Interviewer: An arginine on one strand of our target, (3S)-malyl-CoA thioesterase, meets three acidic side chains of the starting nanobody.

The target is: MADENEAPRGELTTRTLAMPSDTNPAGDIFGGWVMSQMDIAGGLAANQISHGRVVTVAVDAMHFIRPVKVGDVLCVYTEVGKVGRTSINVEVEAWALRALSQVREKVIQAEFTYVAVDANGKPRPVTA

The nanobody is: QVQLQESGGGLVQAGGSLRLSCAASGYTSSIVITAWYRQAPGKEREFVAAIIDDGSIGYADSVKGRFTISRDNAKNTVYLQMNSLKPEDTAVYYCAAYVERGNYEYLYWGQGTQVTVSS

The predicted pose of the binder on its target:
Amino acid sequence: MADENEAPRGELTTRTLAMPSDTNPAGDIFGGWVMSQMDIAGGLAANQISHGRVVTVAVDAMHFIRPVKVGDVLCVYTEVGKVGRTSINVEVEAWALRALSQVREKVIQAEFTYVAVDANGKPRPVTA
Amino acid sequence: QVQLQESGGGLVQAGGSLRLSCAASGYTSSIVITAWYRQAPGKEREFVAAIIDDGSIGYADSVKGRFTISRDNAKNTVYLQMNSLKPEDTAVYYCAAYVERGNYEYLYWGQGTQVTVSS
């Protein structure tokens, strides 16, 4: 995993500018907002594999590494891992492109698990 | 590669208005975010406003209601209309473009344009 810190793992799936409206009362970018951006990206990757609706069922091994600041571009990378009958694991890394230093830094990583569902919200095979 | 050229800065009295322009050239179709930052003497460069390729707009609290960011896609130009200017708005204003290419976002800066607001 030494090379993980030199470059993001996976494909750039979403990018979002962290704006003043995304701050918590203390003026910091809200951690829940960053987590929601990661879930959106993971869900997009899972949706592409399953060709349909997915729901988030678990988030594992979430590591908060560095804060996100106003003006950072939050770049979320995804890599599809294990695919079960109805489930899809996605490795998700959030990286910040820092406006002032122009450095790319990993800020959070986690493993998200999605389940493919039908129109009624019932689990379905990923390949169905 | 993207090049950015700011223009429209100058000296203005408090309460006055200026319109800044940021003209982009090069691989402009890859620009996903254009933003304005400013840097006052002795201070760090700070976020002012941004416009995103989907039309979303954000402002720093200190300029909200006074500044308006807009985009003319035909001219590859982003504007910052600055109204009700205050001496505290005195700064070099920089245009920044965020470019998406391959698996990465890239950041390009213009050279800056001076805005001076006299009391």

How do they fit together?

Designer: All structures here, and all verdicts on binding, are computed rather than measured. Numbering each chain sequentially, that arginine is Arg15, salt-bridged to binder Asp53, Glu100 and Glu105. Nearby, target Leu17, Met19 and Val73 offer a hydrophobic surface.

Interviewer: In the first trial, binder Leu107 in CDR3 rests against target Ala99 and Gln102. Would L107I make binding worse or better?

Designer: Much worse, by prediction, with no reliable bound arrangement. Isoleucine branches closer to the backbone, which may fit poorly here.

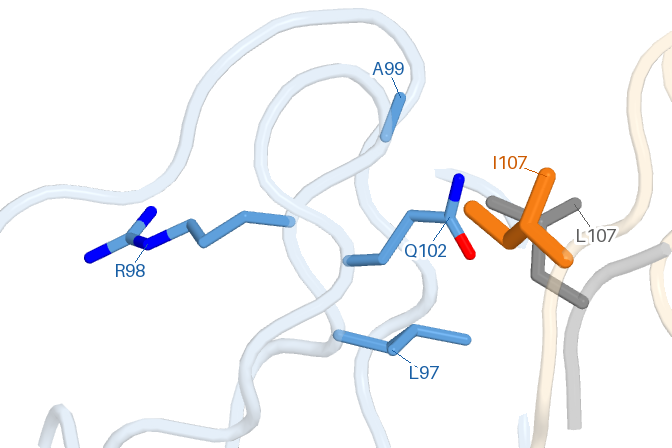
L107I, with the old side chain gray, the new one orange, and target Leu97, Ala99 and Gln102 blue. Throughout, dashed lines are the polar contacts of just the one model drawn; only those that persist from model to model count as bonds in the text.

Interviewer: Binder Ile52 in CDR2 touches target Met19. How does I52Q affect recognition?

Designer: Predicted recognition improves, so I52Q is carried forward. Glutamine keeps that contact, lies against target Leu17 and hydrogen-bonds to its backbone, probably satisfying a polar group that isoleucine cannot. Binder Ile33 also gains contact with target Val73, and binder Tyr98 with target Leu97.

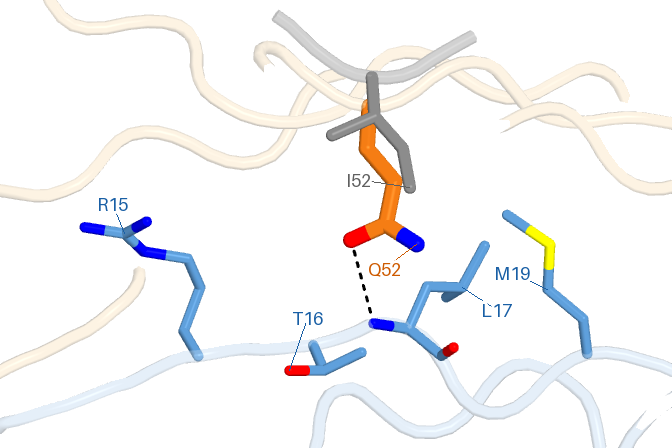
I52Q beside target Leu17 and Met19.

Interviewer: Binder Val32 contacts target Arg15, while Tyr106 grazes target Leu97 and Arg104. Is binding better with V32Q and Y106Q?

Designer: No, it is predicted to be about the same, and neither is kept. Gln32 still touches target Arg15, and Gln106 hydrogen-bonds to target Arg104. Packing grows elsewhere, but binder Tyr98 loses its bond to target Gly71, so gains and losses may cancel.

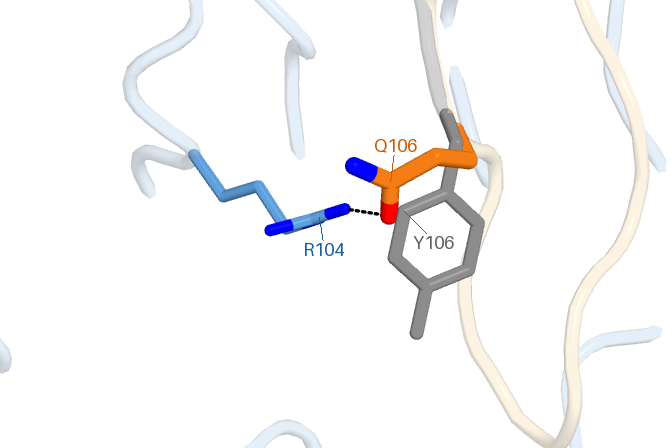
Y106Q beside target Arg104.

Interviewer: Binder Ile33 in CDR1 sits on target Leu17 and Val73. Would I33T bind less well than the best design so far?

Designer: Yes, far less well in the model. Threonine only brushes Leu17, which also loses its contact with binder Phe47 and its hydrogen bond from Gln52. A smaller, more polar side chain probably leaves this patch poorly covered.

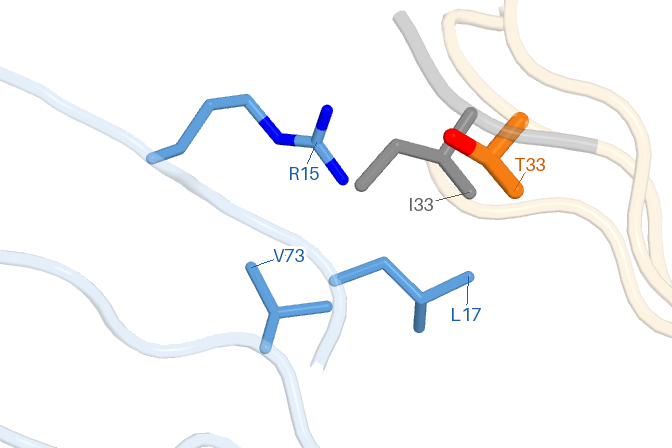
I33T beside target Arg15, Leu17 and Val73.

Interviewer: Binder Asn103 in CDR3 hydrogen-bonds to the backbone of target Gly10 and Leu12, and meets target Tyr77 through packing and a backbone bond. What happens with N103L?

Designer: Predicted binding falls sharply, and no convincing complex emerges. Leucine's side chain cannot hydrogen-bond, which may explain it.

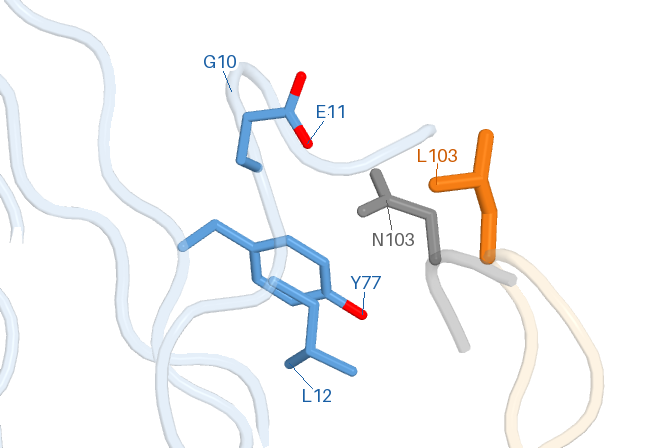
N103L beside target Gly10, Leu12 and Tyr77.

Interviewer: Binder Ala50 in CDR2 skims target Leu17 and Met19, as Tyr106 does target Leu97 and Arg104. Tell me if A50V with Y106I compromises binding.

Designer: Yes, severely, in a prediction that cannot place the binder with confidence. Such light contacts don't explain the loss, and either mutation could be responsible.

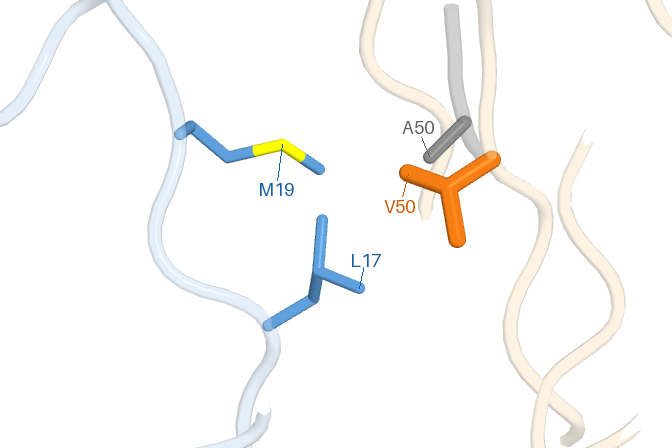
A50V beside target Leu17 and Met19.

Interviewer: Binder Tyr98 in CDR3 bonds to the backbone of target Gly71 and lies on Val73 and Leu97. Binder Leu107 meets target Ala99 and Gln102. Would Y98Q with L107I be worse or better?

Designer: Expected binding is far worse, with no dependable placement. L107I already does that alone, so the effect of Y98Q is unclear.

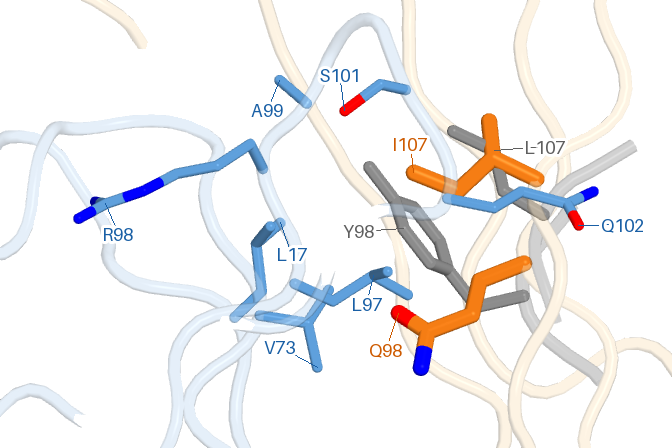
Y98Q and L107I beside target Val73, Leu97, Ala99 and Gln102.

Interviewer: Binder Ser56 and Gly58 in CDR2 hardly reach target Met19. What do S56W and G58W together do to recognition?

Designer: Modelled recognition suffers greatly, and the binder's position becomes uncertain. Two tryptophans may be too bulky here.

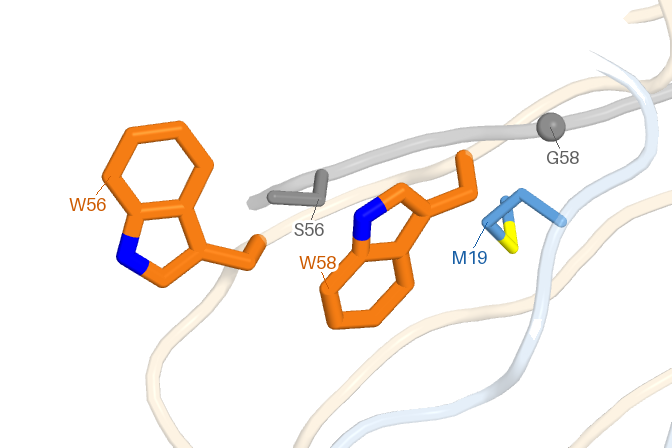
S56W and G58W beside target Met19.

Interviewer: Binder Tyr98 contacts target Gly71, Val73 and Leu97, while binder Gly102 grazes target Leu12. Is binding better with Y98D and G102Y?

Designer: No, it is predicted to be much worse, without a credible complex. Lost aromatic packing or a less flexible loop could be the cause.

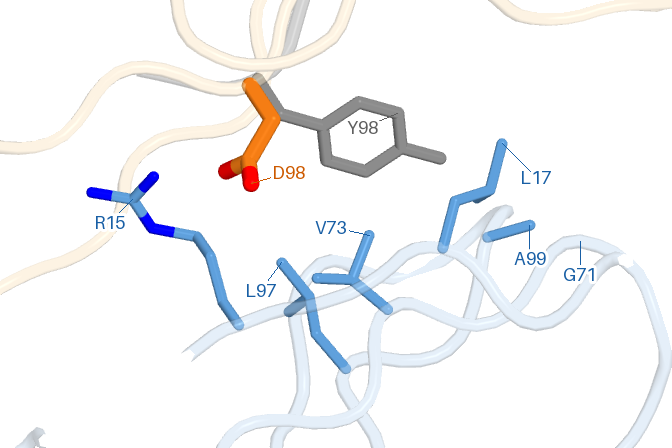
Y98D beside target Gly71, Val73 and Leu97.

Interviewer: Binder Ile33 covers target Leu17 and Val73, and binder Glu100 touches target Leu12 while pairing with Arg15. Would I33L with E100D bind less well?

Designer: Yes, far less well by prediction, with no trustworthy fit. Both mutations preserve chemistry, so shape or reach probably matters at one position or both.

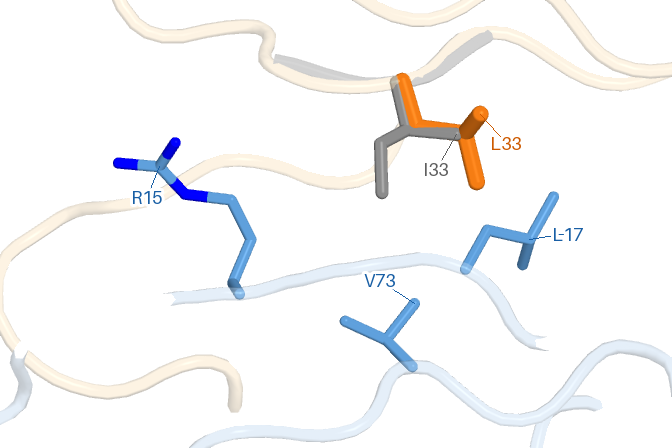
I33L, laid onto the earlier design's pose, beside target Arg15, Leu17 and Val73.

Interviewer: Binder Gln52 engages target Leu17 and Met19, and Tyr104 in CDR3 leans on target Pro8 and Arg104. What happens with Q52Y and Y104E?

Designer: Computed binding drops steeply, leaving no clear arrangement. The binder gives up both a hydrogen-bonding amide and a packed ring, and this trial cannot separate them.

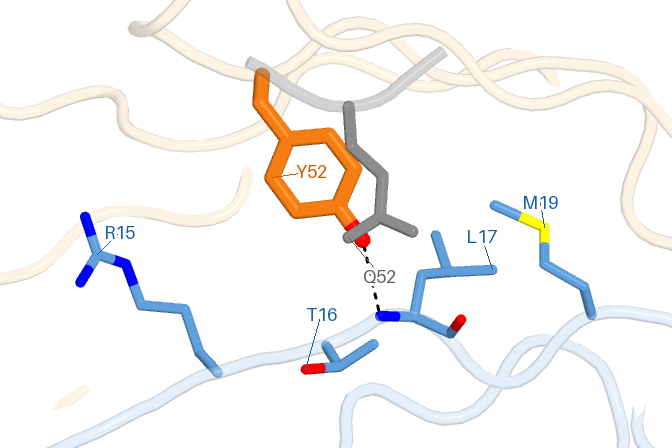
Q52Y beside target Arg15, Thr16, Leu17 and Met19.

Interviewer: Tell me if Q52Y alone, replacing the glutamine bonded to target Leu17, compromises binding.

Designer: Yes, predicted binding is badly compromised, again without a reliable fit. This mutation is enough on its own, perhaps because a rigid ring cannot reach the backbone as glutamine does.

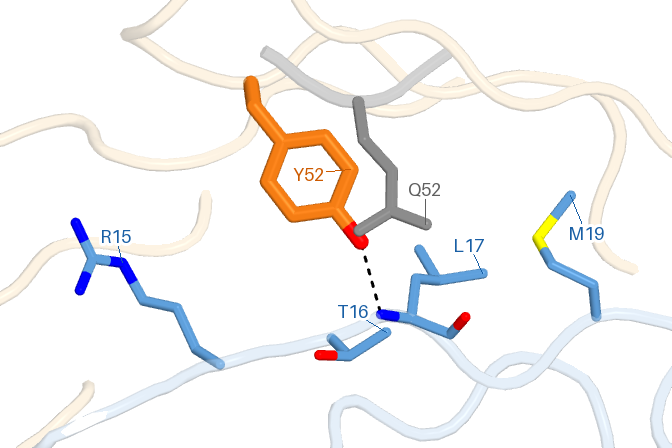
Q52Y beside target Leu17 and Met19.

Interviewer: Binder Tyr104 touches target Pro8 and Arg104, and Leu107 touches target Ala99 and Gln102. Would Y104N with L107I be worse or better?

Designer: Far worse in predicted binding. Asn104 hydrogen-bonds to target Arg104 and Ile107 adds contact with target Leu97, but binder Glu105 loses its backbone bond to Arg104. With L107I present, Y104N cannot be judged separately.

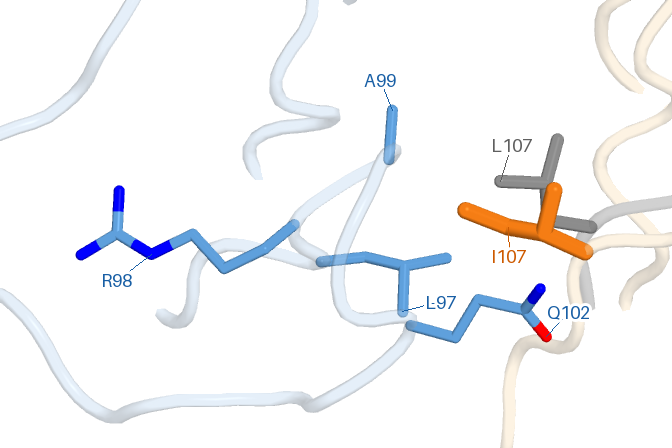
L107I beside target Leu97, Ala99 and Gln102.

Interviewer: How does Q52W, replacing the glutamine against target Leu17 and Met19, affect recognition?

Designer: Predicted recognition suffers heavily, and no clear binding mode appears. Like tyrosine, tryptophan probably crowds the site and forfeits the backbone bond.

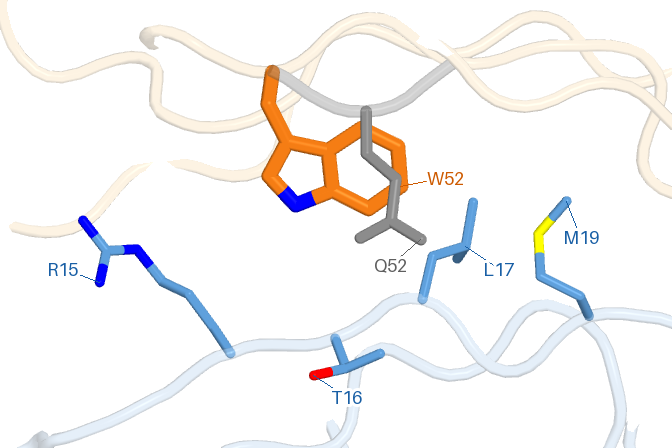
Q52W beside target Leu17 and Met19.

Interviewer: Binder Ala35 in CDR1 has no consistent target contact, while Leu107 rests on target Ala99 and Gln102. Is binding better with A35V and L107Q?

Designer: Yes, it is predicted to be better, and both are kept. Val35 reaches target Leu17, while Gln107 hydrogen-bonds to target Gln102 and the Ala99 backbone. Binder Trp109 gains contact with target Leu100, though binder Tyr37 and Tyr98 lose bonds to target Gly71. Fuller packing, the new hydrogen bonds or both may account for the gain.

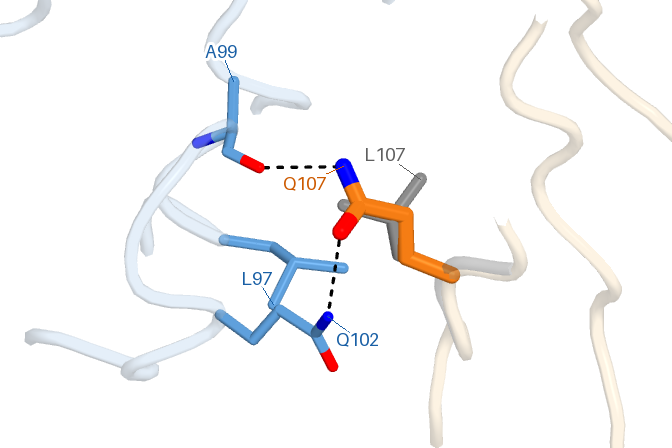
L107Q beside target Leu97, Ala99 and Gln102.

Interviewer: Binder Asn103 bonds to target Gly10, Leu12 and Tyr77. Binder Glu105 pairs with target Arg15, touches Cys75 and makes a backbone bond to Arg104. Would N103R with E105V bind less well than the best design so far?

Designer: No, it is expected to bind better, and both are kept. Arg103 hydrogen-bonds to the backbone of target Pro8 and Gly10. Val105 gives up the salt bridge but nestles against target Arg15, Cys75 and Leu97. Both positions retain their own backbone bonds. Arginine's reach or valine's hydrophobic fit may help, but neither is isolated.

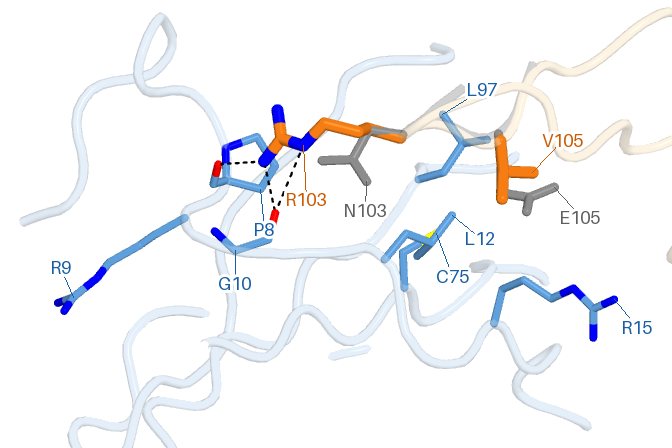
N103R and E105V beside target Pro8, Gly10, Arg15, Cys75 and Leu97.

Interviewer: Which design is best overall?

Designer: The one carrying A35V, I52Q, N103R, E105V and L107Q. It has a confidently modelled interface and is predicted to bind far better than the start.

Its sequence is: QVQLQESGGGLVQAGGSLRLSCAASGYTSSIVITVWYRQAPGKEREFVAAIQDDGSIGYADSVKGRFTISRDNAKNTVYLQMNSLKPEDTAVYYCAAYVERGRYVYQYWGQGTQVTVSS

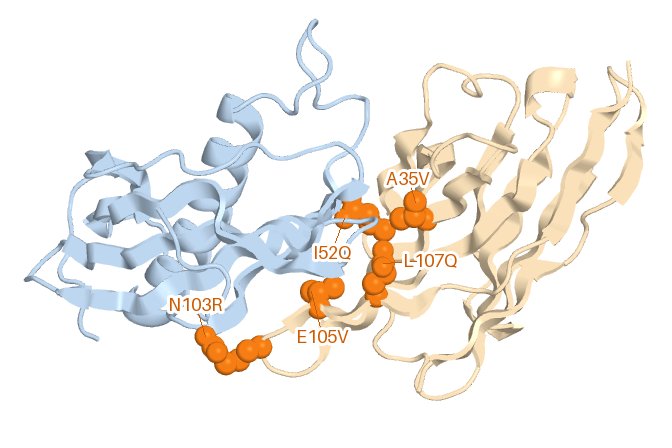
The final complex, with the target pale blue, the binder pale orange and side chains that differ from the start as orange spheres.

Interviewer: What does this target want from a binder?

Designer: The predictions favor hydrophobic cover for target Leu17, from binder Ile33, Val35 and Phe47, together with polar side chains that reach the target's backbone: Gln52, Arg103 and Gln107. Around target Arg15, the favored design keeps acids at binder positions 53 and 100 but accepts valine at 105. It also retains the rings of Tyr98 and Tyr104, though neither is tested alone.

The predictions argue against threonine at binder position 33, large aromatics at 52, leucine at 103 and isoleucine at 107.